Mutating a minibinder against a BolA-like protein

The target is a BolA-like protein from Microbotryomycetes, or possibly one domain of it: MSSAPALGPVEQAIRQRLEESLHPTSLDITNDSSKHRHHAPMKAIGGGDGETHFTVNVVSERFEGMRVIQRHRLVNDALKPLFDAGLHALAIRAKSPKEVGGA

The starting minibinder, our first template, is: SMTDREFFEFLQEKFGLKISEKVKEGAILNNARLLLLENPGLSIEKVREIKEIMLDYMREKGSPEEEIENVREFLDLVIEDREAAQ

This is the structural model for those sequences.
């Protein structure tokens, strides 16, 4: 098993599930959880506090011809068990490869 | 004080919306996404009104600015998408 920099189990699960569901040509997952501790000292952000907030930039051919809200539906569906298990906040940017002009 | 469940129930009542049973406290972006997915027929005008109400709610409860901006960005994408479809 390759030893990448230590990633939390939630980030790994997000990556695995999106890879299996969307076969992305590009997938960038950013853990934003530390930013929210600085602004909210014990509000409703619960345990597992190092992996509660993420930003996902996903590029997939499956999004071709899809309206933005339906792309979000696909991502949300792929990650449903994670939301059920406590994933709090996920910012989603979902584009087709043809839409990635400067990337 | 008002919980996120109570807030989303208020939106449901005010706008006649279908709301997922899975309103989770502290997860306003996810709750907002589900709200819009459950209500694809909302007019652009109603989505704009929901945006202002939701952002005001988040400011009043002291949500972090980054969370507020993520909600704003999502709702703006919905509005832009619906404008393009009109």
């Amino acid at each position: 098993m390759s030893s990448a920099p230590a990633l939390g189990p939630v980030e790994q699960a997000i990556r695995q599930r999106l890879e299996e569901s969307l076969h992305p040509t590009s997938l960038d997952i950013t853990n934003d959880s530390s930013k929210h501790r600085h602004h909210a000292p014990m509000k409703a952000i619960g345990g597992g506090d190092g992996e509660t907030h993420f930003t996902v930039n996903v590029v997939s051919e499956r999004f071709e011809g899809m309206r933005v809200i339906q792309r979000h539906r696909l991502v949300n569906d792929a990650l449903k068990p994670l939301f059920d298990a406590g994933l709090h906040a996920l910012a989603i940017r979902a584009k087709s490869p043809k839409e990635v002009g400067g990337a | 004080s008002m919980t996120d469940r109570e807030f989303f129930e208020f939106l449901q009542e005010k706008f006649g919306l279908k709301i997922s049973e899975k309103v989770k406290e502290g997860a306003i972006l996810n709750n907002a996404r589900l709200l819009l997915l459950e209500n694809p027929g909302l007019s652009i005008e109603k989505v704009r009104e929901i945006k202002e109400i939701m952002l005001d709610y988040m400011r009043e409860k002291g949500s972090p600015e980054e969370e507020i901006e993520n909600v704003r960005e999502f709702l703006d994408l919905v509005i832009e998408d619906r404008e393009a479809a009109q």

All structures and effects described here are computed by a structure prediction model, not measured, and real binding may differ.

Binder residue L34, in helix 2, only grazes the target's N76. What does L34P do?

Prediction: The modelled interface deteriorates sharply, and the binder has no reliable placement. Proline lacks a backbone amide hydrogen and probably disrupts the helix, which matters even where the side chain contributes little.

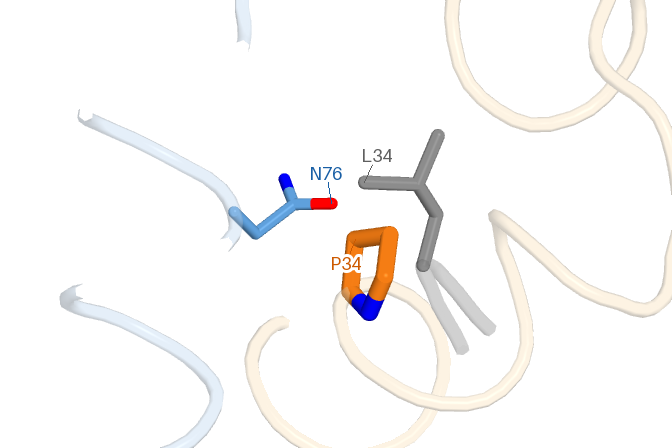
L34P beside target N76, with the old side chain gray, the new one orange and target residues blue. The close-ups each come from a single predicted structure, whose polar contacts are dashed; the description keeps to bonds found in a majority of the models.

On the same helix, N30 rests against target F83 and hydrogen-bonds to the backbone of L87, H88 and L90, while L37 contacts target I69 and R73. How does N30F/L37V fare?

Prediction: The pair is predicted to be very harmful, leaving no dependable pose. Phenylalanine cannot make asparagine's hydrogen bonds, and valine is shorter and less suited to helices than leucine, so either could be responsible.

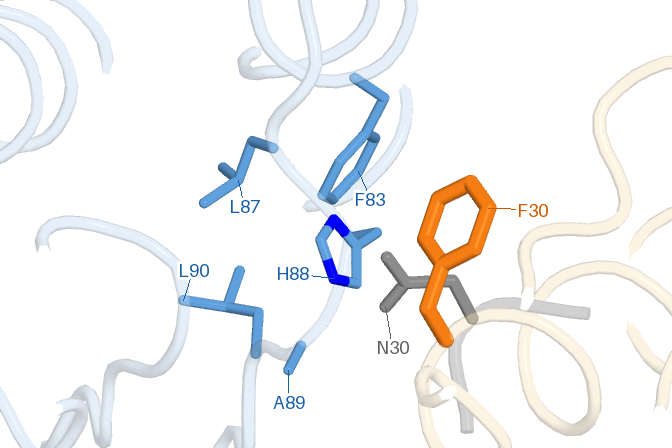
N30F with target F83 and L87 through L90.

The binder's R33 lies against target N76 and I92 and hydrogen-bonds to the L90 backbone. In helix 4, D81 forms a salt bridge with target R67 and a hydrogen bond with the V68 backbone. What follows from R33E/D81L?

Prediction: A large deterioration, with the binder's position uncertain. Reversing one charge and erasing another plausibly removes polar anchors from both helices.

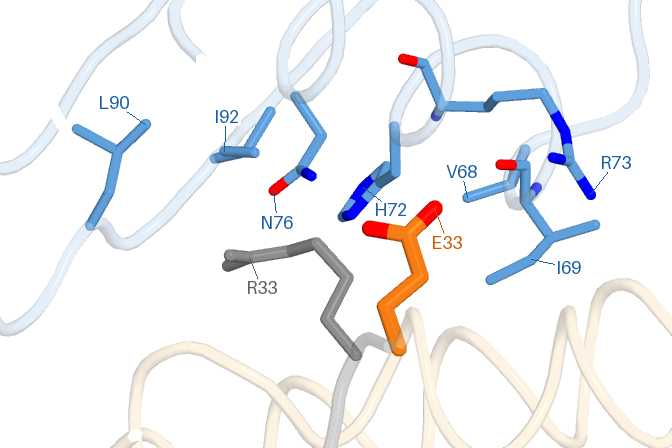
R33E laid onto the template's pose, near target H72, N76, L90 and I92.

G26, in a binder loop, lightly touches target H88. Is there room for G26A?

Prediction: The mutation is harmful in the model. Alanine still grazes H88, and R33 gains target H72, but L29, N30 and R33 lose their packing with target A91, F83 and N76, respectively. The loop may need glycine's flexibility to seat helix 2.

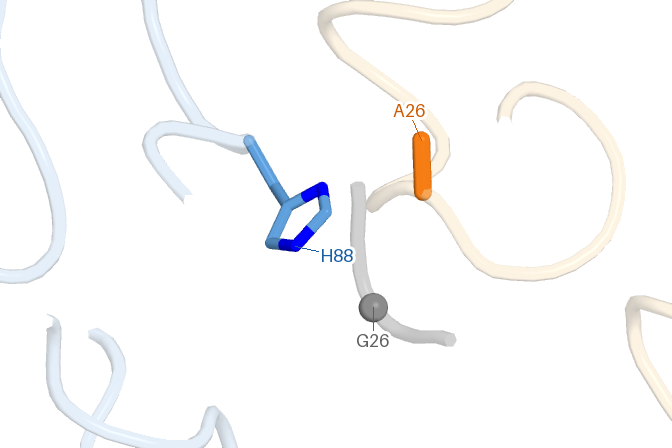
G26A near target H88, with the old binder laid onto the new pose.

The binder's L37 contacts target I69 and R73, and A85, in helix 4, barely reaches target R67. What happens with L37F/A85H?

Prediction: The modelled interface improves, and this variant becomes the template. F37 spreads across target I69, H72, R73 and N76, with a backbone hydrogen bond to R73, while H85 stacks against and hydrogen-bonds to R67. Both larger side chains seem to cover available surface, though their contributions cannot be separated.

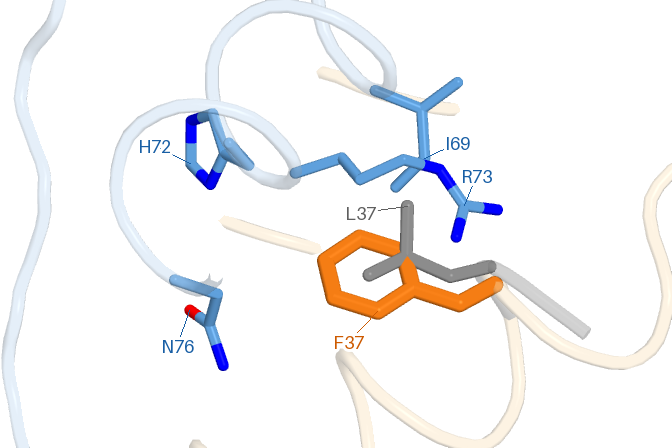
L37F with target I69, H72, R73 and N76.

F37 now covers that patch of target helix, while binder L77, in helix 4, just brushes target V68. What about F37L/L77I?

Prediction: This step is expected to be harmful. I77 sits more closely against V68, but L37 gives up H72 and N76. That suggests the ring is useful, although isoleucine may share the blame.

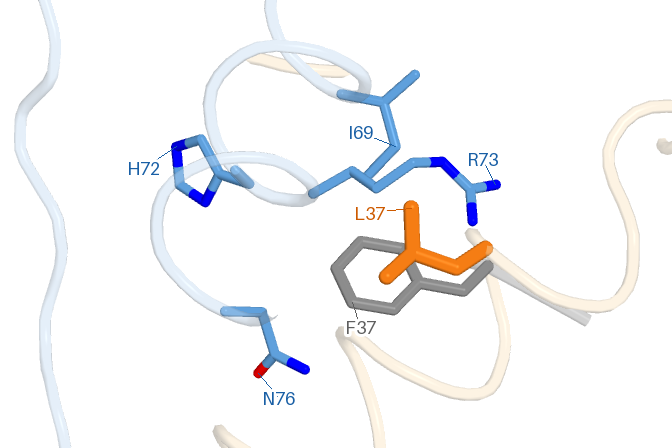
F37L with target I69, H72, R73 and N76.

In the template, N30 hydrogen-bonds to target N76 and touches F83, while E67, in helix 4, skims target H36, H39 and H53. How does N30E/E67K turn out?

Prediction: The modelled interface deteriorates. E30 keeps asparagine's contacts, and K67 grazes only H53. Elsewhere, binder K22 loses a salt bridge with target D84, and R33 slips off target H72. The contacts do not reveal which mutation is at fault.

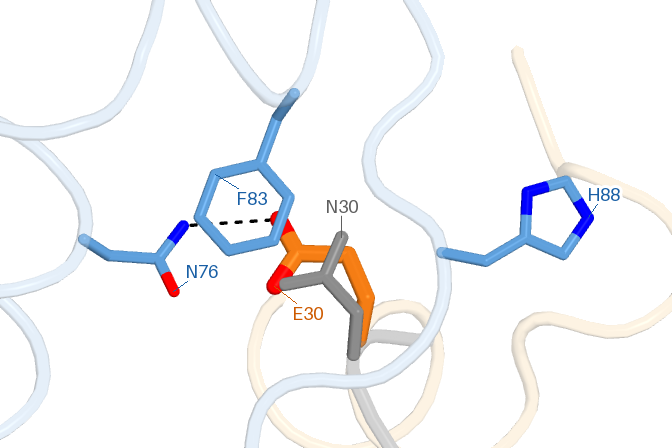
N30E with target N76, F83 and H88.

Binder E66, in helix 4, forms a salt bridge with target K35 but also sits near the negative D32. Does E66Q make a difference?

Prediction: It is harmless but brings no gain, so the template stays. Q66 settles against target H36. Removing the charge ends both an attraction and a repulsion, which may roughly cancel.

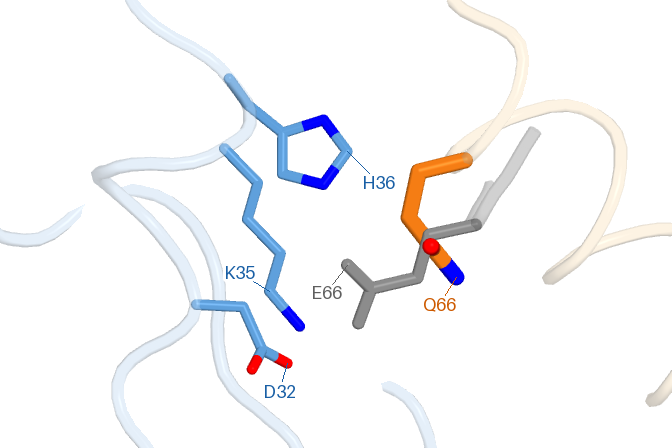
E66Q with target D32, K35 and H36.

The binder's F37 lies over target I69, H72, R73 and N76, and H85 hydrogen-bonds to target R67. What is the effect of F37H/H85E?

Prediction: The model finds it severely harmful and cannot settle on a pose. Glutamate could in principle pair with R67, but histidine is a smaller, more polar partner for I69 than phenylalanine. Lost hydrophobic packing is a plausible cause, though neither mutation is tested alone.

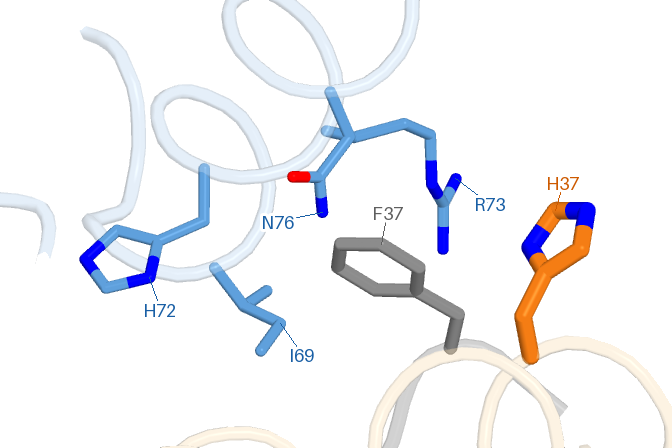
F37H with target I69, H72, R73 and N76.

Binder E67 makes only glancing contact with target H36, H39 and H53. What does E67L do?

Prediction: The modelled interface is about as good as before, and the template is unchanged. L67 grazes target A89, while binder K24 gains a hydrogen bond to the target's D84 backbone and L29 loses target A91. A negative charge at 67 appears dispensable.

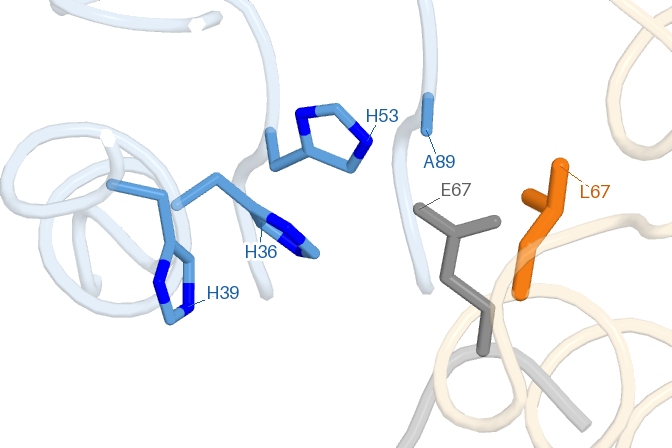
E67L with target H36, H39, H53 and A89.

K22, in a binder loop, pairs with target D84 while lying near the positive K80. Binder D81 nestles against target R67 and V68 and forms a salt bridge with R67. Where does K22Y/D81S lead?

Prediction: To a much poorer modelled interface. Y22 finds no lasting contact, and S81 keeps only V68. Both salt bridges disappear, which probably explains the decline, though not how it divides between them.

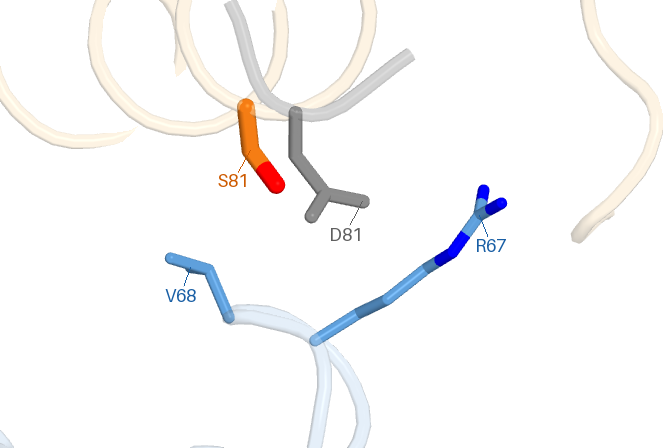
D81S with target R67 and V68.

Binder R33 now lies against target H72 and I92, hydrogen-bonding to N76 and the L90 backbone. Can R33L stand in for it?

Prediction: The mutation is very harmful in the model. L33 touches target I69, H72 and N76 but loses I92 and the hydrogen bonds, and binder F37 loses some of its contacts too. Leucine apparently lacks the reach and polar tip this site needs.

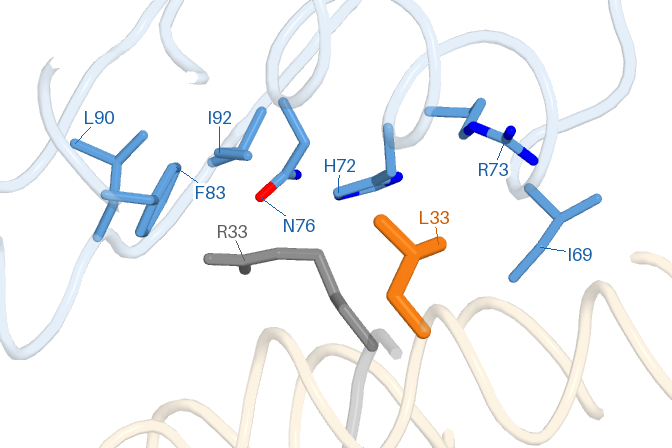
R33L among target I69, H72, N76, L90 and I92.

Binder N30 and R33 both hydrogen-bond to target N76, with N30 also touching F83 and R33 reaching H72, I92 and the L90 backbone. How does N30E/R33Q fare?

Prediction: The modelled interface deteriorates badly, with no trustworthy pose. Glutamine can donate hydrogen bonds but is shorter than arginine and uncharged, which may matter here. N30E could also contribute.

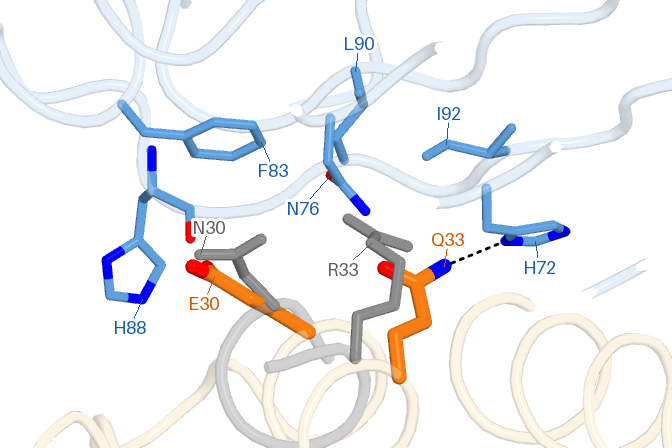
N30E/R33Q among target H72, N76, F83, L90 and I92.

Binder L77 makes only marginal contact with target V68. What happens with L77E?

Prediction: It is predicted to be helpful and is carried into the template. E77 lies against V68 and hydrogen-bonds to target H72. Glutamate seems to suit this mixed site, offering its carbon stem to the valine and its carboxylate to the histidine.

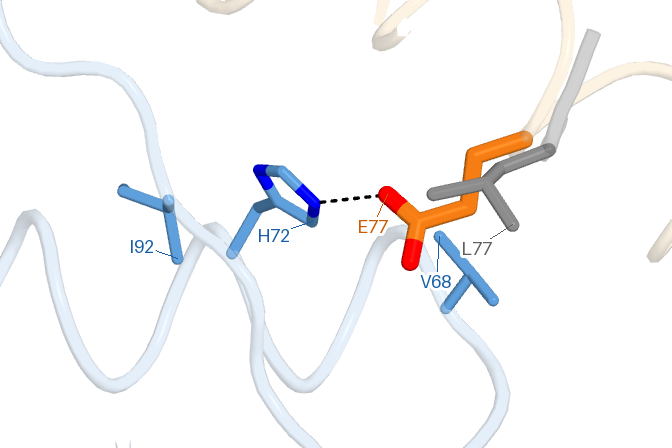
L77E with target V68, H72 and I92.

The binder's L29, in helix 2, rests on target A91, and F74, in helix 4, on target I69 and H72. What comes of L29D/F74V?

Prediction: The modelled interface deteriorates so far that the binder's placement is unclear. Putting a charge at one hydrophobic contact and shrinking another probably undermines the packing, and either might be enough.

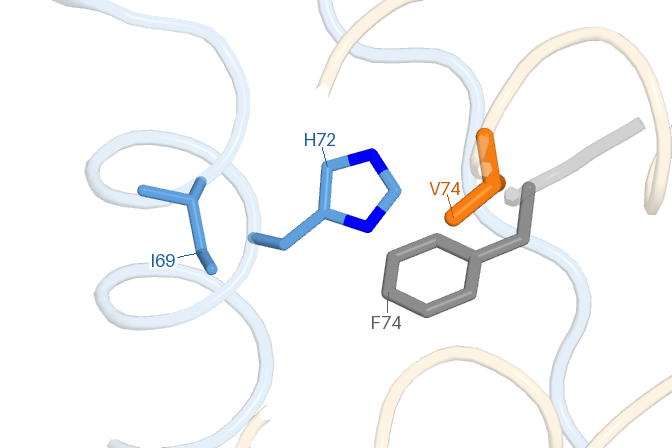
F74V with target I69 and H72.

In the current template, R33 contacts target H72 and I92 and hydrogen-bonds to the L90 backbone. Does the long, flexible side chain of R33M serve as well?

Prediction: The model expects considerable harm. M33 keeps only I92, and binder K24 loses a hydrogen bond to the target's F83 backbone. Together with R33L, this suggests that hydrophobic packing cannot replace arginine's charged, hydrogen-bonding tip.

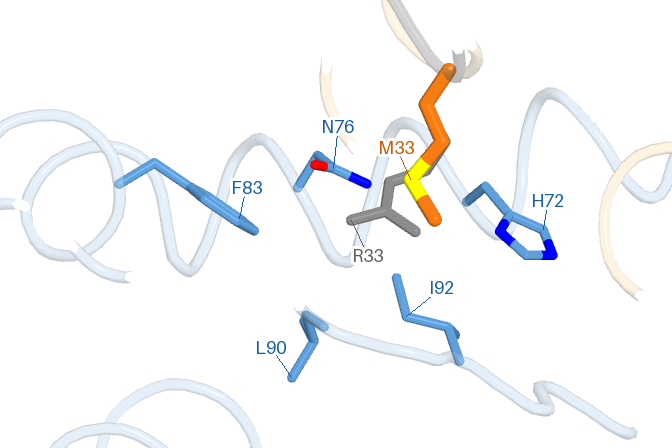
R33M among target H72, N76, F83, L90 and I92.

Binder F8, in helix 1, and I53, in helix 3, make no lasting contact with the target. Does F8M/I53L matter?

Prediction: The pair is harmless, with no clear benefit, and is not kept. Both residues remain away from the target, and the fold presumably tolerates these hydrophobic swaps.

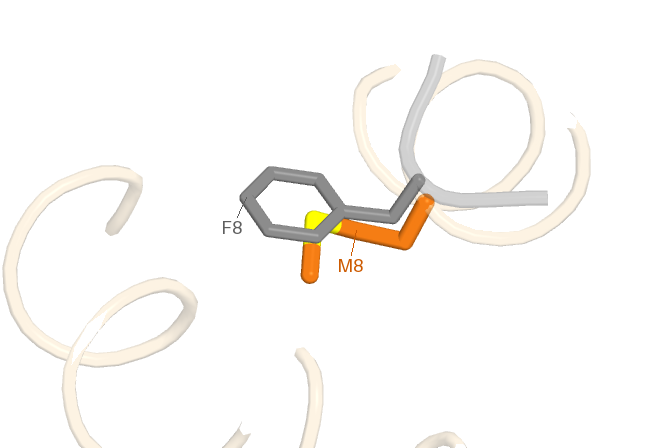
F8M, with no target residue close enough to be drawn.

The best design overall carries L37F/L77E/A85H, and its confidently modelled interface is far better than the starting one: SMTDREFFEFLQEKFGLKISEKVKEGAILNNARLLLFENPGLSIEKVREIKEIMLDYMREKGSPEEEIENVREFLDEVIEDREAHQ

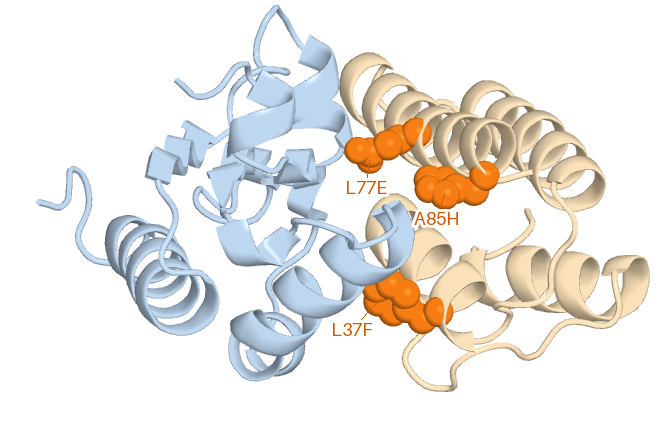
The final complex, with the target pale blue, the binder pale orange and the mutated side chains as orange spheres.

What does this target want from a binder? The predictions favor an interface carried by helices 2 and 4. The clearest preference is for arginine at binder position 33, lying against target H72 and I92 and hydrogen-bonding to the L90 backbone. Around it, they favor phenylalanines at 37 and 74 over target I69 and H72, leucine at 29 on target A91, and asparagine at 30 beside target F83. Along helix 4, they favor glutamate at 77 for target H72, and aspartate at 81 with histidine at 85 for target R67. Apart from positions 33 and 77, these preferences rest on mutations made in pairs and are less certain.

Binder positions 66 and 67 appear more forgiving, as do 8 and 53. The predictions argue against proline within helix 2, replacing G26 with alanine, trading R33 for a hydrophobic residue, and combinations that shrink the aromatic contacts or remove the charge facing target R67.